User: The target is a DUF5329 domain-containing protein from Burkholderiales.

Target sequence: MFRRNFLVSMTSLLALGAARAAPAAHEQTRIEKLIRFVETQKDMKFVRNGTEYTCADAGRFLRGKLEAMGREVTTAREFIERIASKSSMSGQPYQVKFADGRTMLASQFLHEELKRLDSGATS

Starting nanobody binder, numbered sequentially: QLQLVESGGGLVQAGGSLRLSCTASGSTYDMGWFRQGPGKEREFVAVISRTGGSGYYVDSVKGRFTISRDNAKNTLYLQMNSLKSEDTAVYYCAAVRDPSDDHLYWGKGTRVTVSS

In silico complex, binder last:
Amino acid sequence: MFRRNFLVSMTSLLALGAARAAPAAHEQTRIEKLIRFVETQKDMKFVRNGTEYTCADAGRFLRGKLEAMGREVTTAREFIERIASKSSMSGQPYQVKFADGRTMLASQFLHEELKRLDSGATS
Amino acid sequence: QLQLVESGGGLVQAGGSLRLSCTASGSTYDMGWFRQGPGKEREFVAVISRTGGSGYYVDSVKGRFTISRDNAKNTLYLQMNSLKSEDTAVYYCAAVRDPSDDHLYWGKGTRVTVSS
């Protein structure tokens, strides 16, 4: 939990300053597709810090967190890892909960969708 | 510049109850409690989202502690029931100001001592 903050302090400040660029247009499109994928999952709940969110509320949360982190995210994979994976406060991974009560990590759910998008892009 | 001030710590017998409060100097997003026992690293205790809800807890306090907040008063609470000697610690309020939750603001802490 706190190790992540420890690892960032010495070198990442310099890297953040140098690497703070908006994502390329194709990465922006991929990020938007991931957020829309979450926000259109009608019977799924997004679970964050003990609260279940509707798909629409989850979409608003993810867009708000992405906006707050601004220029720190340049790829769809960085979006999943830095925005959509876990709470910095609790260290708890975000989860998605399906209508039948099964859950999975939100990061896994989104990585699987990203992989599907990439397979379609090659066809 | 966000300031967090905890209160409500003290000495209590095992099995007893105590309620901690934390007042923030401005609006916050998620808020939570951490604690640091003697000779230990600071550990997560509980967190609650800005919209409220039931919160999320470390397993060792689940069912005994209840986190809640009053956004009109910028105040976070921790109700601690069925206290055990291992709950002895300095309790710290923590908050973030935006959804990123990458920067935690911390209070100075309030000491809780649970005697047998």

Advisor: All structures and outcomes here come from computation, not from experiment.

User: Binder D101 forms a salt bridge with target K65 and hydrogen bonds with target S87 and S88. Does D101E reduce the binder's hold?

Advisor: No, the predicted hold becomes firmer, and D101E joins the baseline. Glutamate gives up the salt bridge but keeps those hydrogen bonds and adds one to the backbone of target M89. Its longer reach may suit this loop, although binder D30 and D98 lose some packing.

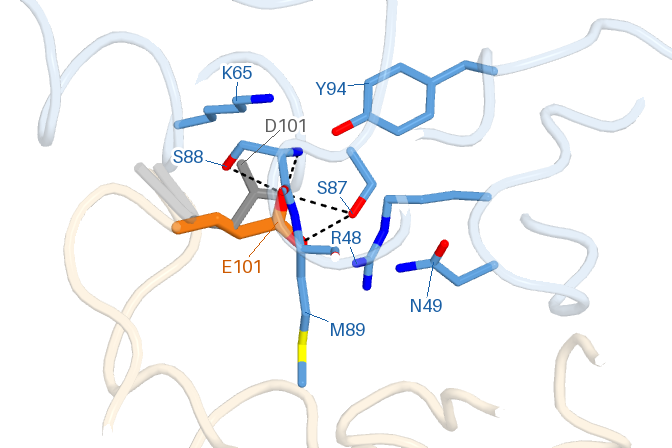
D101E, with the old side chain gray, the new one orange and target residues blue, including K65, S87, S88 and M89. In every panel, a dashed line is a polar contact in that particular model; only those that persist from model to model count as bonds in the text.

User: The backbone of binder G52 hydrogen-bonds to target T51. Is G52A enhancing, neutral or detrimental for affinity?

Advisor: Neutral in the prediction, so the baseline stays. Alanine makes no lasting contact with the target, which suggests that the hydrogen bond contributes little.

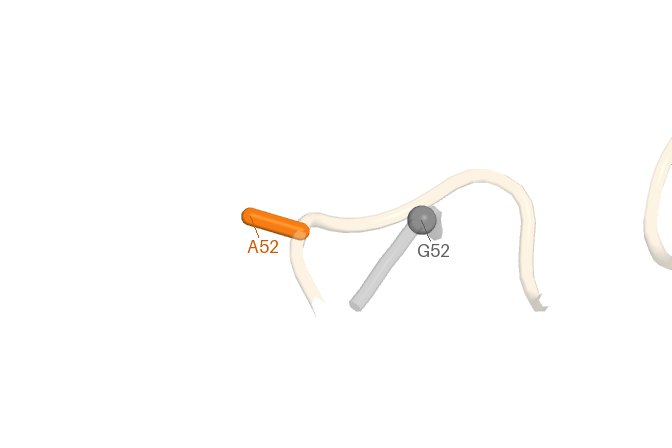
G52A, with no target residue close enough to draw.

User: Is binding better after G52K, which replaces the same glycine, or not?

Advisor: Not better; predicted binding is about unchanged, and glycine stays. Lysine only grazes target T51, and its charge appears to find no partner.

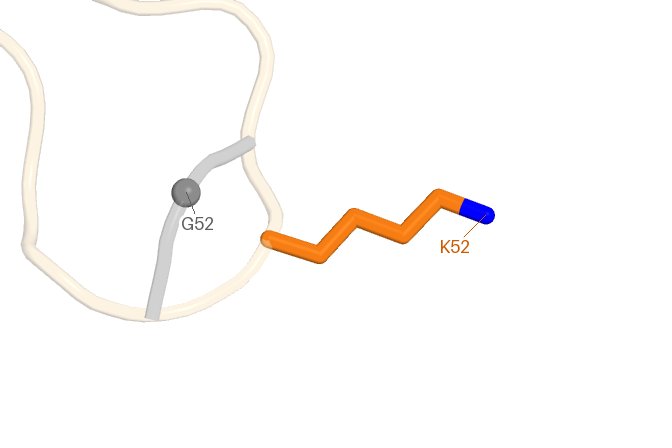
G52K, with no target residue near enough to show.

User: Binder G32 lightly touches target M89. Tell me whether G32R leaves binding better or worse than the baseline.

Advisor: Far worse, as predicted, and the change is dropped. The variant has no reliable bound position, so its contacts are unknown. There may be too little room beside target M89 for a long, charged side chain.

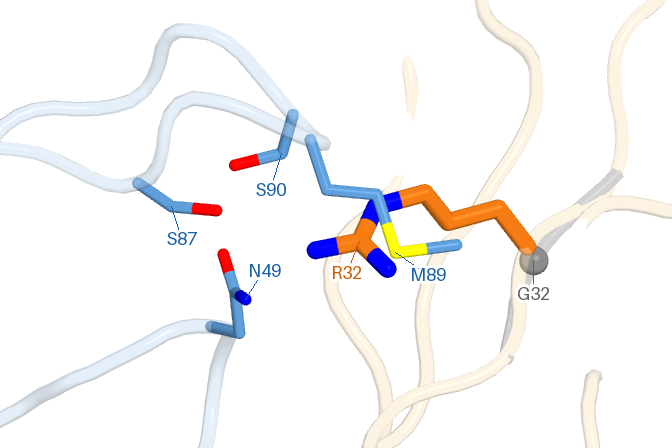
G32R laid onto the earlier design's pose, with target N49, S87, M89 and S90.

User: Binder G55 brushes target N49 and G50. Does G55D help or hurt?

Advisor: It hurts predicted binding and is not kept. The binder cannot be placed with confidence. Aspartate might crowd the target loop or disturb a binder backbone shape that depends on glycine.

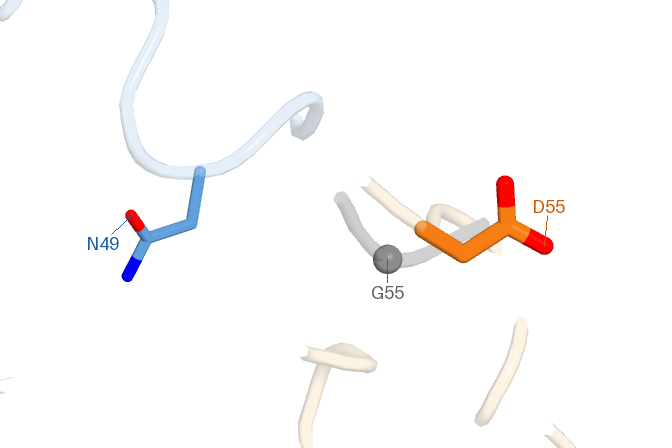
G55D beside target N49.

User: Does G55H, at that same spot by target N49 and G50, weaken the hold?

Advisor: Yes, the modelled hold is reduced, and glycine stays. The bound arrangement is again uncertain. Since histidine also does worse, negative charge alone is unlikely to be the problem.

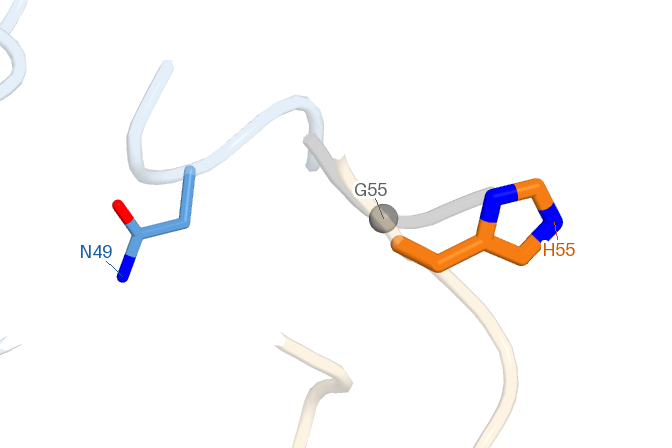
G55H beside target N49.

User: Binder D30 makes a salt bridge with target R48 and a hydrogen bond with target N49. Classify the effect of D30N on affinity: enhancing, neutral or detrimental?

Advisor: Strongly detrimental in the prediction, so aspartate stays. No dependable pose emerges. Asparagine has nearly the same size and can still form hydrogen bonds, which points to the negative charge facing target R48 as the important feature.

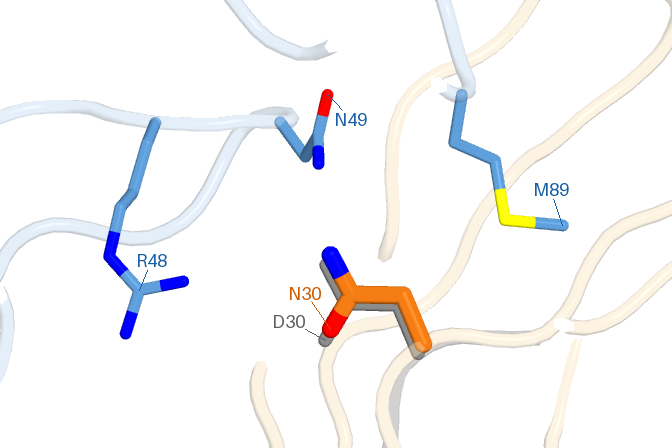
D30N with target R48, N49 and M89.

User: Binder P99 rests against F61, G64 and K65 on a target helix. Is binding better after P99F, or not?

Advisor: Better, yes, by prediction, and P99F joins D101E in the baseline. Phenylalanine packs against target F61. Elsewhere, binder D30 regains contact with target M89, while binder E101 loses a backbone hydrogen bond to target S88. Contact between the two aromatic rings plausibly explains the gain.

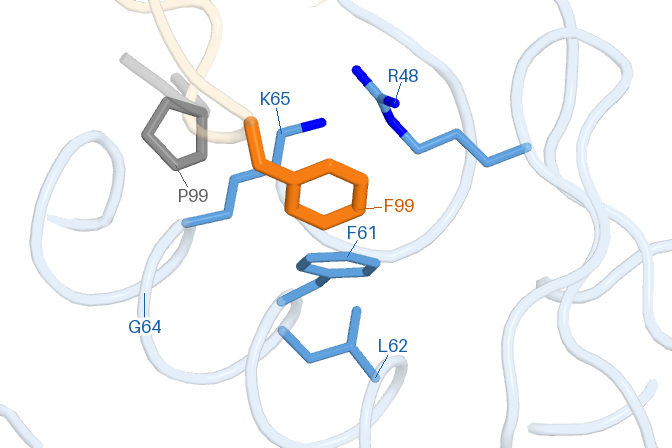
P99F with target R48, F61, L62, G64 and K65.

User: Binder G55 now only skims target G50. Tell me whether G55Q binds better or worse than the baseline.

Advisor: Worse in the model, so it is set aside. Glutamine finds no steady partner. Binder F34 and S54 gain contacts, but binder D30 loses its hydrogen bond to target N49 and its packing with target M89. With three different replacements doing worse, glycine's small size or backbone freedom probably matters here.

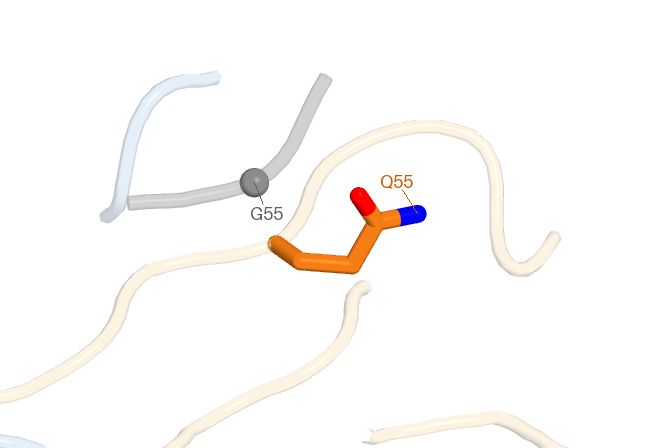
G55Q, with no target residue within drawing range.

User: In this baseline, binder E101 has a salt bridge with target R48 and hydrogen bonds to target S87 and the S88 backbone. Does E101S help or hurt?

Advisor: Neither; computed binding is about equal, and glutamate stays. Serine has no stable target contact, but binder F99 gains a backbone hydrogen bond to target R48 and packing against target R60. These may offset the loss, so glutamate seems dispensable in this setting.

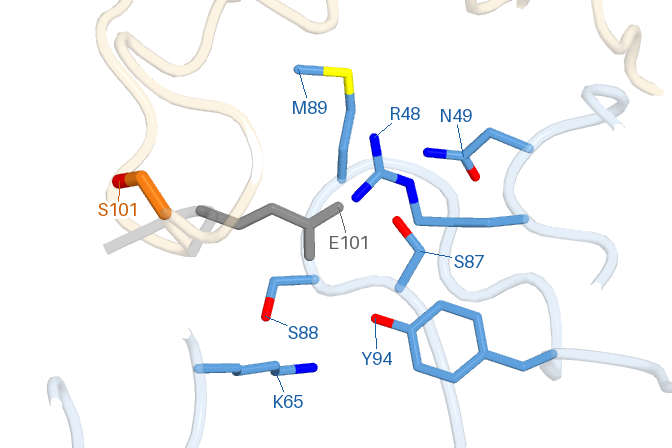
E101S with target residues including R48, K65, S87 and S88.

User: Binder G32 is still just in touch with target M89. Does G32W reduce the hold?

Advisor: Yes, the predicted hold is greatly reduced, and glycine stays. There is no trustworthy pose to inspect. Tryptophan and arginine differ in chemistry but are both large, so crowding is the likely cause.

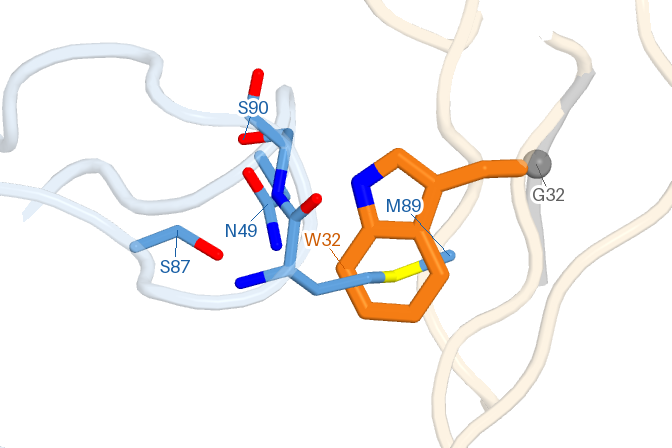
G32W laid onto the earlier design's pose, with target N49, S87, M89 and S90.

User: Binder F99 lies against target F61. Is F99T enhancing, neutral or detrimental?

Advisor: Detrimental to predicted affinity, so phenylalanine stays. Threonine still touches target F61, and binder Y29 gains a hydrogen bond to target R48, while binder D30 loses contact with target M89. A small polar side chain probably covers this aromatic patch less well.

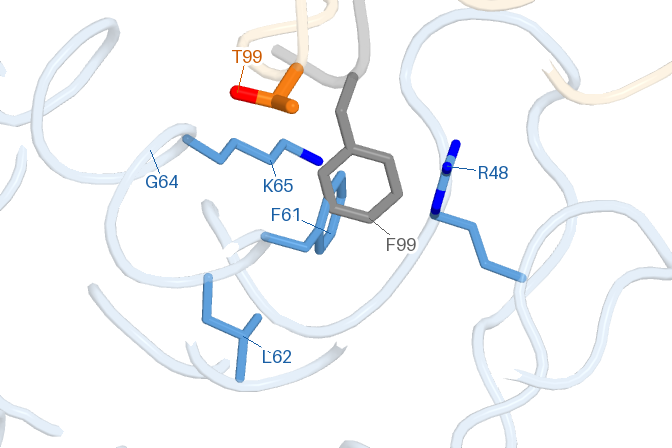
F99T with target R48, F61, L62, G64 and K65.

User: Binder D102 makes only glancing contact with target M69. Is binding better after D102G, or not?

Advisor: Yes, it is predicted to be far better, and D102G joins the baseline. Glycine itself only brushes target M69 and S88. However, binder F99 gains packing against target D57 and R60 and a backbone hydrogen bond to target R48, while binder E101 loses its salt bridge to that arginine.

Glycine may let the binder loop bend to seat its phenylalanine more fully. It may also relieve repulsion, since the aspartate lies near target E72 in the starting design.

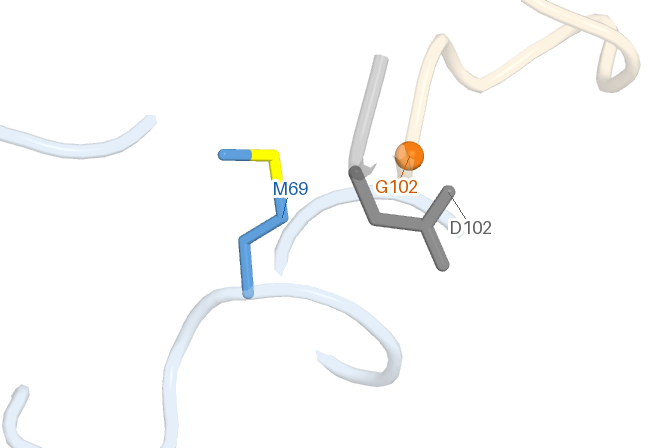
D102G beside target M69.

User: Binder S49 touches and hydrogen-bonds to T51 on a target strand. Tell me whether S49A leaves binding better or worse.

Advisor: Neither; modelled binding looks about equal, and serine stays. Alanine grazes target T51 and Y53, and binder Y56 gains contact with target G50. The hydroxyl's bond may be worth little more than the bonds it could make with water.

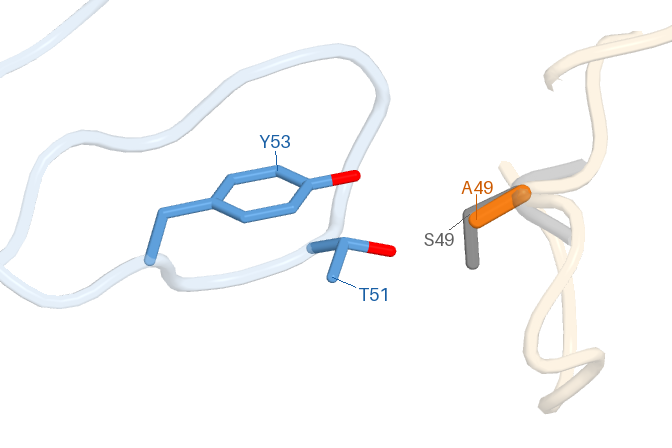
S49A with target T51 and Y53.

User: Binder S54 has no persistent target contact in this baseline. Does S54T help or hurt?

Advisor: Neither, according to the prediction, and the baseline stands. Threonine also stays clear of the target, so its extra methyl group presumably has nothing to pack against.

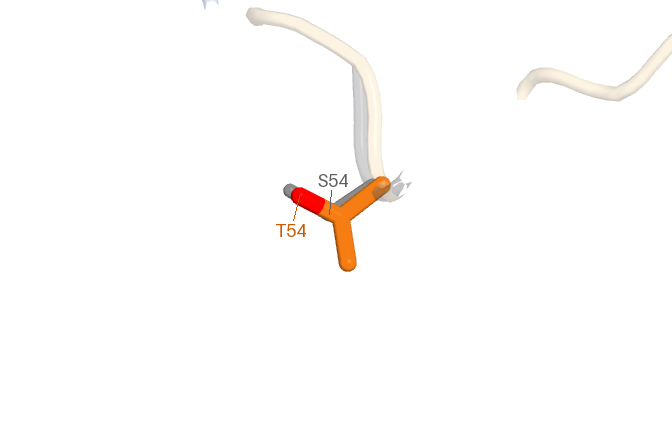
S54T, with no target residue close enough to appear.

User: Binder V96 packs against target M89. Does V96W loosen the hold?

Advisor: No, the expected hold is about the same, and valine stays. Tryptophan reaches target R48 and S88 as well as M89. Binder E101 regains its salt bridge with target R48 but loses a hydrogen bond to target S87, and binder F44 and V47 lose some packing. The gains and losses seem to cancel.

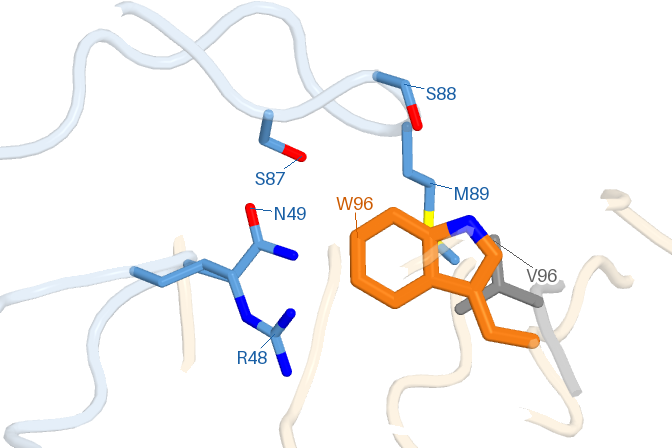
V96W with target R48, N49, S87, S88 and M89.

User: Binder F99 now nestles among target Y53, D57, R60 and F61, with its backbone hydrogen-bonded to target R48. Classify F99W: enhancing, neutral or detrimental?

Advisor: Strongly detrimental to computed affinity, so it is dropped. Tryptophan packs against the same residues but loses the backbone bond. Neighboring binder S100 loses its hydrogen bond to the backbone of target F61 and its packing against target G64 and K65, although binder E101 regains the salt bridge with target R48. The larger ring may push the binder loop away from the helix.

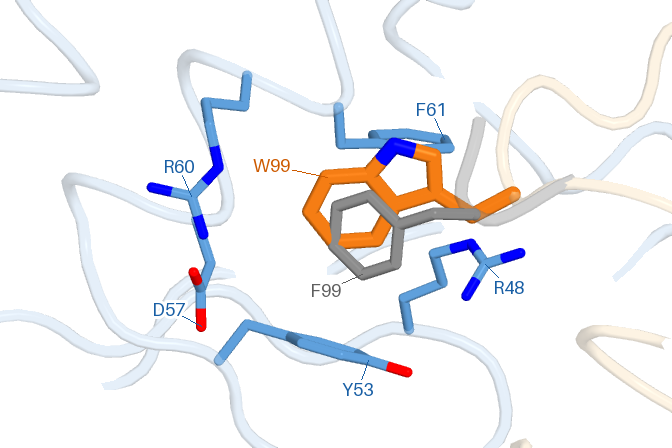
F99W with target R48, Y53, D57, R60 and F61.

User: Binder Y56 leans on target N49 and Q92. Is binding better after Y56H, or not?

Advisor: Not better; it is predicted to be about unchanged, and tyrosine stays. Histidine keeps the contact with target Q92 and loses the one with target N49, suggesting that a smaller ring is enough here.

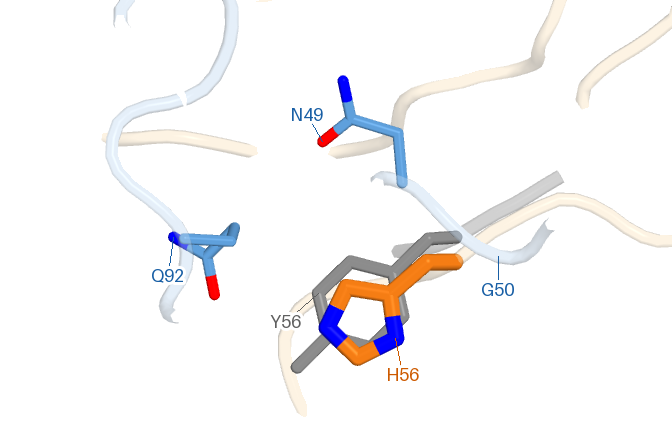
Y56H with target N49, G50 and Q92.

User: Which design comes out best overall?

Advisor: The D101E/P99F/D102G variant. It is predicted to bind far better than the starting design, with a confidently modelled interface.

Final sequence: QLQLVESGGGLVQAGGSLRLSCTASGSTYDMGWFRQGPGKEREFVAVISRTGGSGYYVDSVKGRFTISRDNAKNTLYLQMNSLKSEDTAVYYCAAVRDFSEGHLYWGKGTRVTVSS

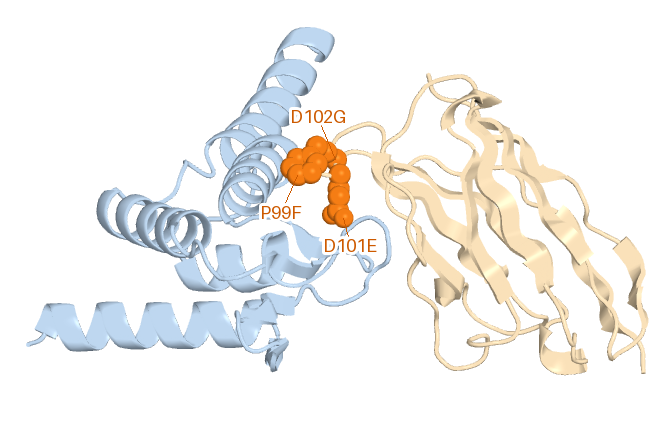
The whole final complex, with the target pale blue, the binder pale orange and the D101E/P99F/D102G changes as orange spheres.

User: What does this target want from a binder?

Advisor: The predictions favor a negative charge at binder position 30, facing target R48, and phenylalanine at binder 99, against target Y53, D57, R60 and F61. They also favor glycine at binder 102, probably because it helps that loop settle. Within the loop, binder S100 meets the target helix, and binder E101 bonds to target K65, S87, S88 and Y94. Glutamate does better than aspartate there, although serine matches it in a later baseline.

Binder F34, V47, V96 and L104 form a hydrophobic surface around target M89. Of these, only position 96 is varied, and tryptophan offers no advantage over valine. Binder positions 49, 52, 54 and 56 tolerate the changes tried without improving.

The predictions argue against removing the charge at binder 30, adding bulk at binder G32 or replacing binder G55. At binder 99 the fit appears narrow: proline and threonine fall short of phenylalanine, and the larger tryptophan falls far short.